# Designing a minibinder for a TIGR03915 family putative DNA repair protein

Target, from Bacteroidota: MRHILIYDGTYEGFFSAVFKIYQEKLGEVLITRKNVHLLFTHSKSIETCTQHASRVYNAFHKKVSKTSLNNFSAAFLSELEGIENSMLDFMQYVFSNKSPVDTNFANEHILRIAQVSKMVNREKHRMEAFTRFQLTKEAIYFATIEPDFNVLPLIASHFTRRYADQKWIIYDVKRKFGLYYDLSKTEIVEIDFSDFAGDENTAKEIFDPSEEQYQQLWKIYFKNVNIPSRRNMRLHLRHVPRRYWKYLTEKQ

Starting binder: SLAEELKEIFNRLYIEVNELLDRIWSILSSRLIEIRDRIARGEDVPRMEIEEAETLRRILEYLELSEEVDREFQELHNFIMRVEEEERRRQ

Here is the predicted structure of the unmutated complex.
């Protein structure tokens, strides 16, 4: 019987799914964050469990180098279709060998993760180099990006180190969340544009990476509070659960 | 065996080529990042340096070295797997 394991899209949730596979000795498995129906399959929703995820992660951490672990995280952040099963194949190959095998790039499972992580790391480096900030009147540097991969978790330390004395926001317009540095810590946040956008068309214009539209939005959003025809505009930040970062940035 | 020798060569080549590509990126991008940081801090950056940064950005994006190299490594990997399978069948 083919099993479909639906997880919540978090790294911790992925490791919880892997724990279930080993605990129940499941054979043919598809791990996905999408709620899909495939003919002749049974699906199960995976409940993210901190204890189960920690056990899998710690066992995996012992079997691979720090470099391999970072590449594994980058591959997860690719969000490519089927990446979860490529990651499972990698883990199963590693766990099935007593000796370290995480640098055997001639193995198809090792190579696949290495290639995907390379794509993600190149995008990370592009964002580190090409991200454009504009200073607002409220002394917050704001930038938007539209990366191919989910690189915000990977670039946080670069900007925290280089802009440690300034507040900044980097917003991923495709994934609709950002990083906010408040002079003490960097947090993953979502931005509520309800004061600007009452419809989908306005939201699409806001998130398109047009420099003119972006600059106009930020001038409006961060303008002086002496614009009486507008409601008092606040950046409505909603914090993303920190478990999204738990295993991605540990031991950096 | 030939397949095992090819795998050892593949592993070494994969590491060395990708380290070289990363170094090229680092060298070319360091100047771009310096200029970007000065612009972000509100410093007065001469137009000539802004144009230099744009040129470096276009060069980095145009090369796409990683995608072509990744394709070639995949093809080499496929060849090695065929050699390995042929050796198994002969045993």
């Amino acid at each position: 019987m083919r099993h479909i394991l639906i997880y919540d899209g978090t790294y911790e949730g992925f490791f919880s799914a892997v724990f279930k596979i080993y605990q129940e000795k499941l054979g043919e498995v598809l791990i996905t964050r999408k709620n899909v129906h495939l003919l002749f399959t049974h699906s199960k929703s995976i409940e993210t469990c901190t204890q189960h995820a920690s056990r899998v992660y710690n066992a995996f951490h012992k079997k691979v180098s720090k470099t391999s672990l970072n590449n594994f995280s980058a591959a997860f952040l690719s969000e490519l279709e089927g990446i979860e099963n490529s990651m499972l194949d990698f883990m199963q190959y590693v766990f099935s060998n007593k000796s370290p095998v995480d640098t055997n790039f001639a193995n198809e499972h090792i190579l696949r993760i290495a290639q995907v992580s390379k794509m993600v790391n190149r995008e990370k480096h592009r964002m580190e180099a090409f991200t454009r900030f504009q200073l607002t009147k409220e002394a917050i540097y704001f930038a938007t990006i539209e990366p191919d991969f989910n690189v915000l978790p990977l670039i946080a330390s670069h900007f925290t180190r280089r802009y440690a004395d300034q507040k900044w926001i980097i917003y991923d317009v495709k994934r609709k969340f950002g990083l906010y540095y408040d002079l003490s810590k960097t947090e993953i946040v979502e931005i509520d544009f309800s004061d600007f956008a009452g419809d989908e068309n306005t939201a699409k214009e806001i998130f398109d990476p047009s420099e003119e539209q972006y600059q106009q939005l930020w001038k409006i959003y961060f303008k002086n509070v002496n614009i009486p025809s507008r409601r008092n505009m606040r950046l409505h930040l909603r914090h993303v659960p920190r478990r999204y970062w738990k295993y991605l940035t540990e031991k950096q | 065996s030939l397949a095992e020798e090819l795998k050892e060569i593949f592993n070494r080549l994969y590491i060395e080529v990708n380290e070289l590509l990363d170094r090229i990126w680092s060298i070319l991008s360091s100047r771009l990042i310096e200029i970007r940081d000065r612009i972000a801090r509100g410093e007065d950056v001469p137009r000539m340096e802004i144009e230099e940064a744009e040129t470096l950005r276009r060069i980095l994006e145009y090369l796409e070295l990683s995608e072509e190299v990744d394709r070639e490594f995949q093809e080499l990997h496929n060849f090695i797997m065929r050699v390995e399978e042929e050796e198994r069948r002969r045993q």

The site runs from a target loop at T103–N107, along helical residues including L111, K118 and F130, to R162 and Y163. The binder meets it with two helices. It has 91 residues, so all higher numbers belong to the target. Every structure and binding effect here is computed, not measured.

Each variant is compared with the parent sequence, the best design up to that point.

## 1. Positions 11 and 77

Is the binder improved by N to Q at position 11 and H to F at position 77? It appears not; predicted binding worsens greatly. In the parent sequence, N11 hydrogen-bonds to N104 and the backbone of F105 and A106, while H77 bonds to the A106 backbone. The variant cannot be placed reliably, so a disturbed hold on this loop is only an inference.

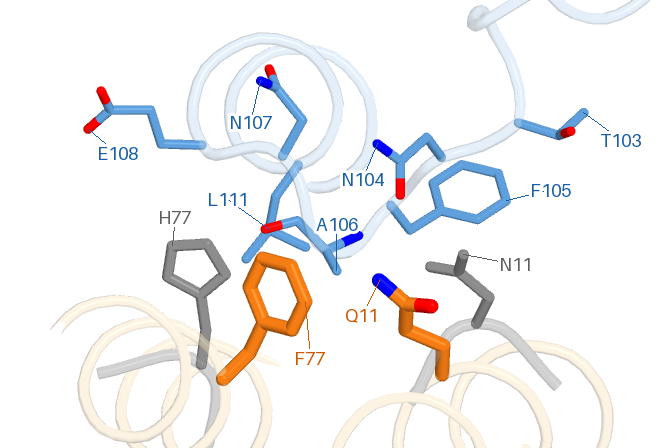
Substitutions at 11 and 77, overlaid on the parent pose near target N104 and A106, with old side chains gray, new ones orange and target residues blue. Here and below, any dashes link polar atoms that lie close in one sampled model; the text follows the consensus of the predictions, so the two can differ.

## 2. Positions 18 and 81

True or false: N to Q at position 18 with M to L at position 81 would favor binding? False; the pair is predicted to disfavor it. Q18 keeps the hydrogen bond to K118 but stops packing against it, and L81 loses methionine's faint contact with A106. Either loss could contribute.

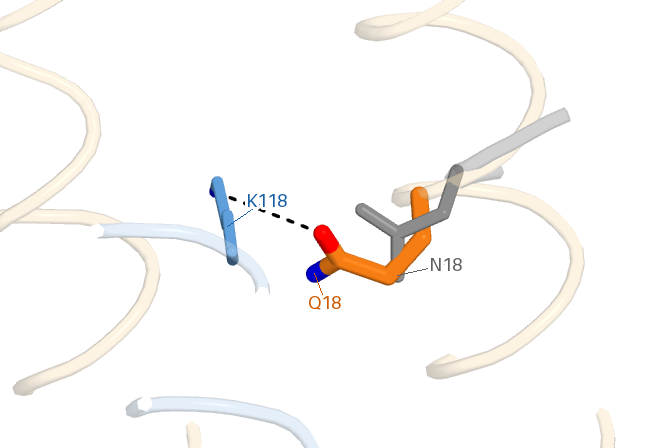
N to Q at position 18, beside target K118.

## 3. Positions 15 and 37

Would I to F at position 15 and D to W at position 37 be an upgrade? Yes, a predicted upgrade. D37, on the first helix, forms a salt bridge with R162 and a hydrogen bond with Y163. Tryptophan instead lies against F133, Y141, Y163 and Q166 and hydrogen-bonds to D165. F15 only grazes F105, where isoleucine packs, so the large ring meeting an aromatic patch is the likelier benefit. Both substitutions enter the parent sequence.

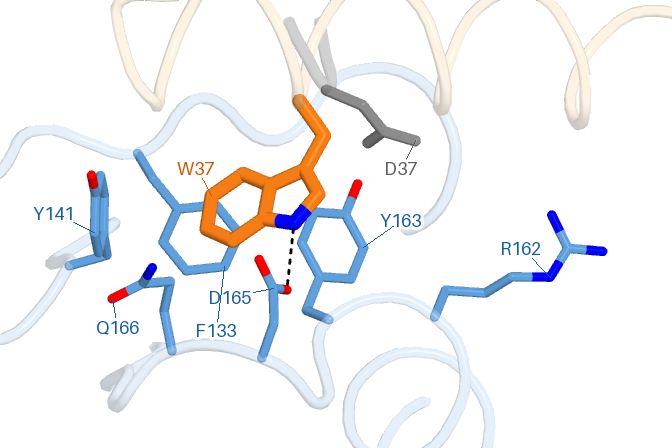
D to W at position 37, among target F133, Y141, R162 and Y163.

## 4. Positions 33, 37 and 77

Is binding tighter or looser with I to E at position 33, W to D at position 37 and H to F at position 77? Looser, by prediction. The binder shifts, both acids form salt bridges with R162, and F77 trades a hydrogen bond for wider packing. These gains apparently fail to replace the nonpolar contacts of I33 and W37.

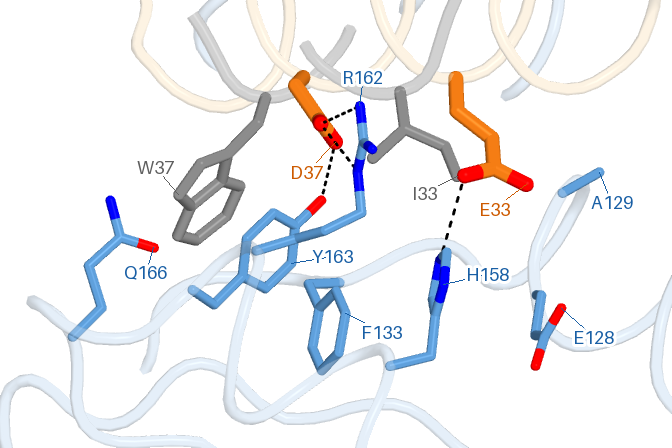
Substitutions at 33 and 37, near target A129, R162 and Y163.

## 5. Positions 37 and 64

Do W to L at position 37 and E to Q at position 64 enhance affinity, reduce it or leave it alone? They are expected to reduce it. Leucine reaches R162 and Y163 but covers less of the aromatic patch. On the second helix, neutral Q64 loses glutamate's salt bridges to R122 and R126. Both changes may carry a cost.

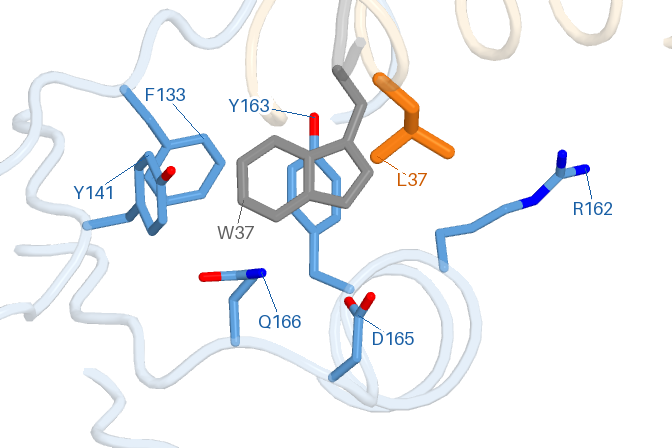
W to L at position 37, near target F133, Y141 and Y163.

## 6. Positions 15, 33 and 77

Is binding up, down or flat after F to I at position 15, I to E at position 33 and H to F at position 77? Down, as modelled. I15 settles against F105, F77 spreads across A106–E108 and L111, and E33 bonds to H158, R162 and Y163. However, hydrogen bonds from S30, W37 and Q74 disappear. Stripping water from the glutamate may also cost more than its bonds return.

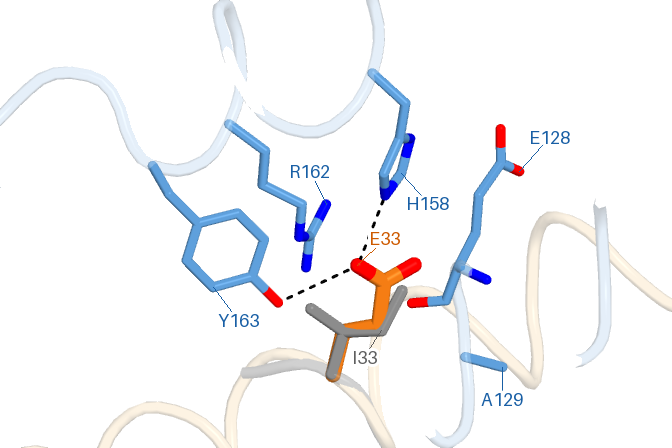
I to E at position 33, near target H158, R162 and Y163, with the old binder overlaid on the new pose.

## 7. Positions 40 and 41

Is the binder improved by A to F at position 40 and R to W at position 41? It appears not; computed binding worsens. F40 reaches F133, Y141 and Y163, but W37 loses F133, suggesting that the rings compete for space. W41 rests on Q166 at the expense of arginine's salt bridge to D165.

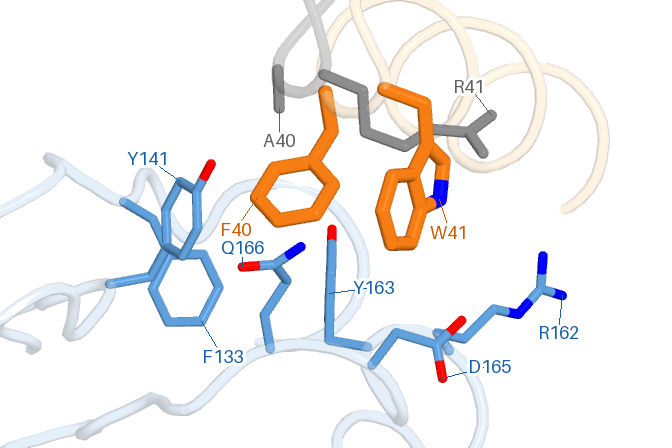
Substitutions at 40 and 41, near target F133, D165 and Q166, with the old binder overlaid on the new pose.

## 8. Positions 11, 37 and 40

True or false: N to Q at position 11, W to D at position 37 and A to D at position 40 would favor binding? False; predicted binding is far weaker. The binder shifts, Q11 makes none of asparagine's loop hydrogen bonds, and D37 exchanges the aromatic patch for a salt bridge to R162. D40 finds no lasting partner. Loosening both ends of the interface could explain so large a drop.

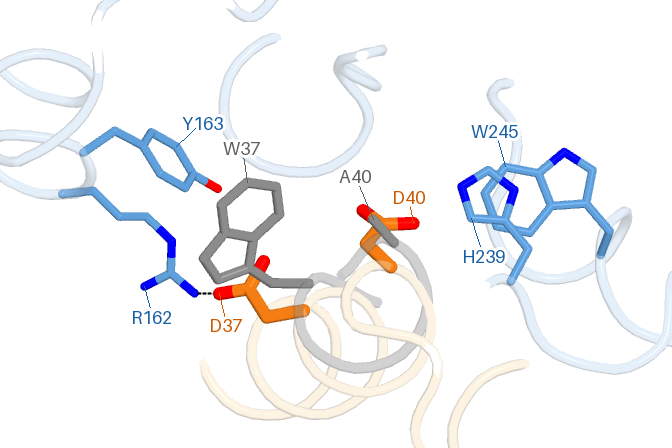
Substitutions at 37 and 40, with target R162 and Y163 and the old binder overlaid on the new pose.

## 9. Positions 11, 14 and 33

Would N to L at position 11, Y to I at position 14 and I to M at position 33 be an upgrade? No, a steep predicted downgrade. Leucine cannot make asparagine's side-chain hydrogen bonds, and isoleucine lacks the ring that Y14 lays against F105, L111 and A114. With no dependable pose, these explanations are tentative and methionine's part is unknown.

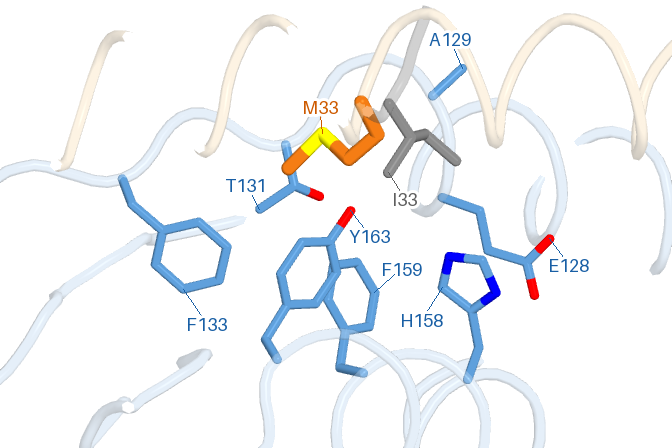
I to M at position 33, with target E128, A129 and Y163.

## 10. Positions 14 and 61

Do Y to E at position 14 and E to R at position 61 make a tighter or a looser binder? Much looser, in the prediction. The first puts a charge where tyrosine covers a nonpolar surface, and the second reverses a charge beside F130. The first seems the likelier problem, though the variant's placement is too uncertain to tell.

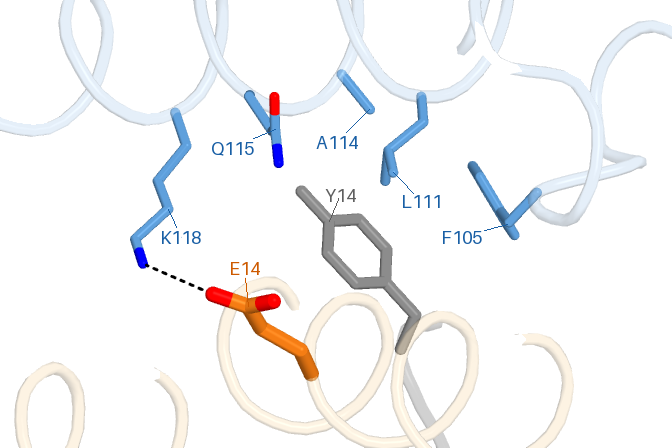
Y to E at position 14, with target F105, L111 and A114.

## 11. Positions 11 and 77

How do N to Q at position 11 and H to V at position 77 affect affinity? They sharply reduce predicted affinity. Q11 merely brushes F105 and A106, and the smaller V77 makes no sustained contact. Binder K7 and F10 also lose their hold on the loop, which new contacts farther along the first helix apparently cannot offset.

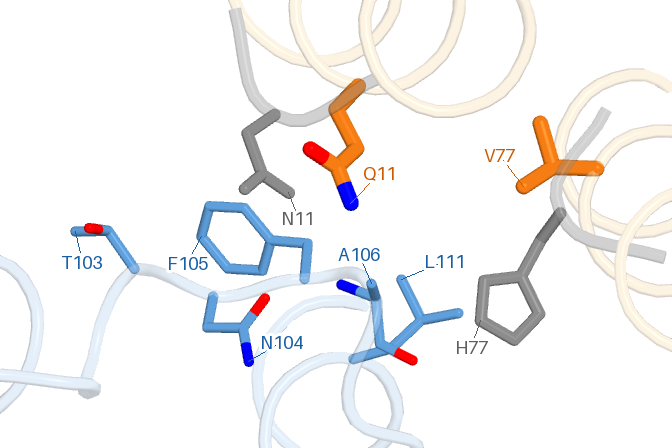
Substitutions at 11 and 77, near target F105, A106 and L111.

## 12. Positions 11, 20 and 30

Is binding up, down or flat after N to Q at position 11, L to I at position 20 and S to D at position 30? Down, as computed. The longer Q11 redirects its hydrogen bonds to T103, D30 forms a salt bridge with R162, and position 20 stays off the interface. Glutamine may fit the loop less well, but these contacts do not settle the cause.

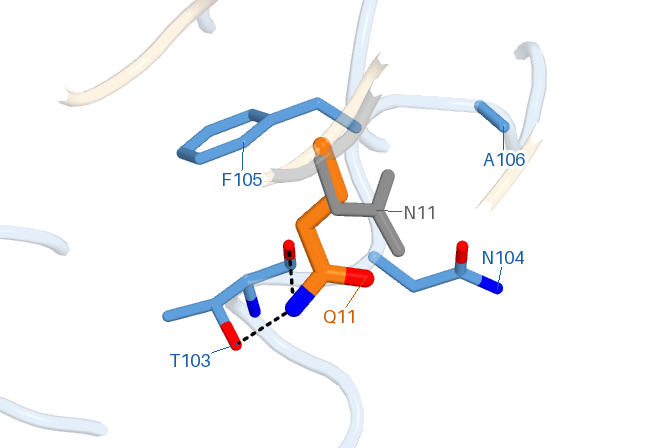
N to Q at position 11, beside target T103–A106.

## 13. Positions 15, 40 and 57

Is the binder improved by F to A at position 15, A to E at position 40 and R to E at position 57? It appears not; predicted binding hardly changes. Position 15 still skims F105, E40 leans on R132, and position 57 meets F130 with either charge. These positions seem tolerant, and the parent sequence stands.

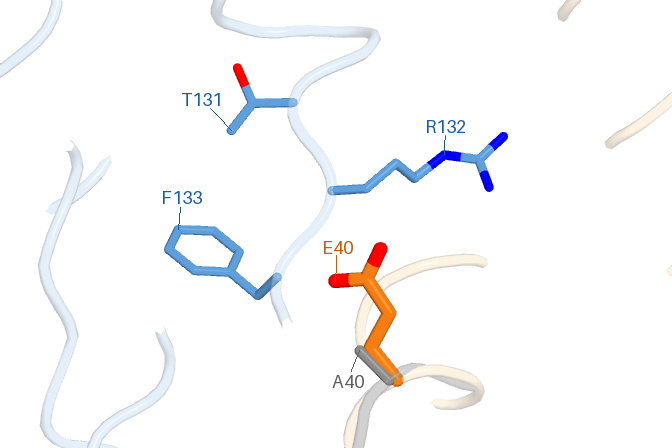
A to E at position 40, near target R132 and F133.

## 14. Positions 15, 49 and 77

True or false: F to I at position 15, E to R at position 49 and H to F at position 77 would favor binding? True, as modelled. I15 regains packing with F105, and F77 gives up a backbone hydrogen bond to cover A106, N107, E108 and L111. The binder shifts, bringing Y14 against Q115 and N11 to the T103 backbone, while W37 leaves the aromatic patch.

Variant 6 shares the substitutions at 15 and 77, so the difference lies in keeping I33, adding R49, or both. Position 49 has no stable contact to explain a benefit. All three substitutions enter the parent sequence.

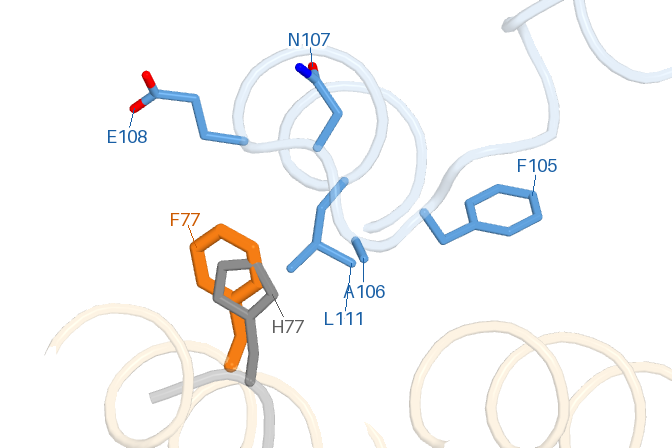
H to F at position 77, beside target A106, N107, E108 and L111.

## 15. Positions 10 and 37

Would F to Y at position 10 and W to S at position 37 be an upgrade? No, the prediction is more of a wash. Y10 keeps F105 and A106 but loses L111. W37 only grazes R162 in this parent's pose, as does serine, which may be why the ring is now dispensable. Neither substitution is kept.

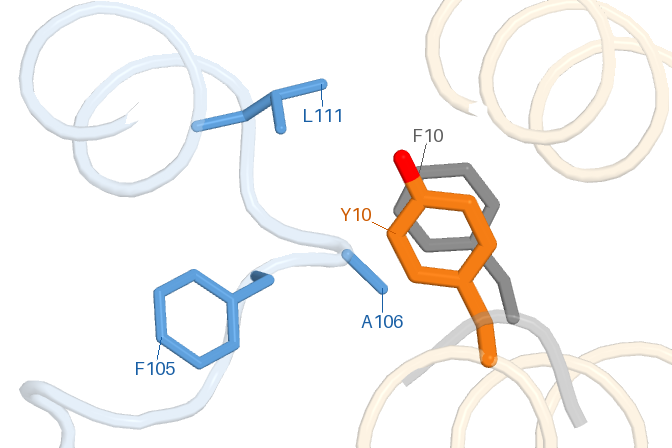
F to Y at position 10, beside target F105, A106 and L111.

## What does this target want from a binder?

The best design overall is variant 14: SLAEELKEIFNRLYIEVNELLDRIWSILSSRLIEIRWRIARGEDVPRMRIEEAETLRRILEYLELSEEVDREFQELFNFIMRVEEEERRRQ

It differs from the start by D to W at position 37, E to R at position 49 and H to F at position 77, and its predicted binding is far better.

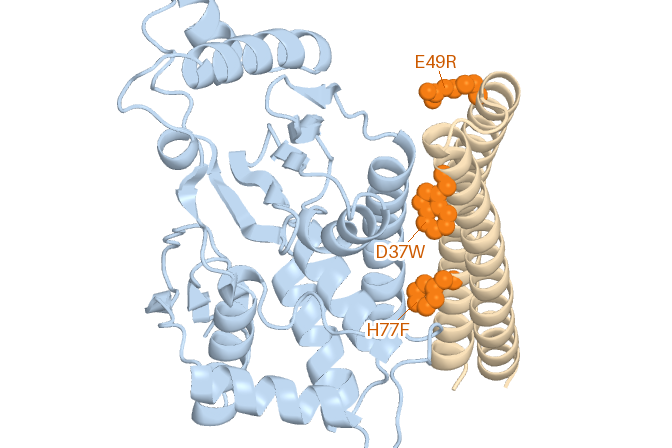
The final complex, with the target pale blue, the binder pale orange and side chains changed from the start as orange spheres.

The predictions favor a firm hold on the target's T103–N107 loop and nearby L111: asparagine at binder position 11 for backbone hydrogen bonds, aromatic rings at 10, 14 and 77, and isoleucine at 15. In the middle of the final interface, polar N18, S66 and D70 engage target K118 or R122, and W25 meets H125. Farther along, nonpolar L32, I33, L56, I59 and L60 cover A129, F130 and H158. Tryptophan at 37 appears useful only when the pose lets it reach the aromatic patch.

The predictions disfavor variants that replace N11 or Y14, shrink position 77 to valine, put glutamate at 33, or crowd rings into 40 and 41. Since every variant combines substitutions, each single-position preference remains an inference.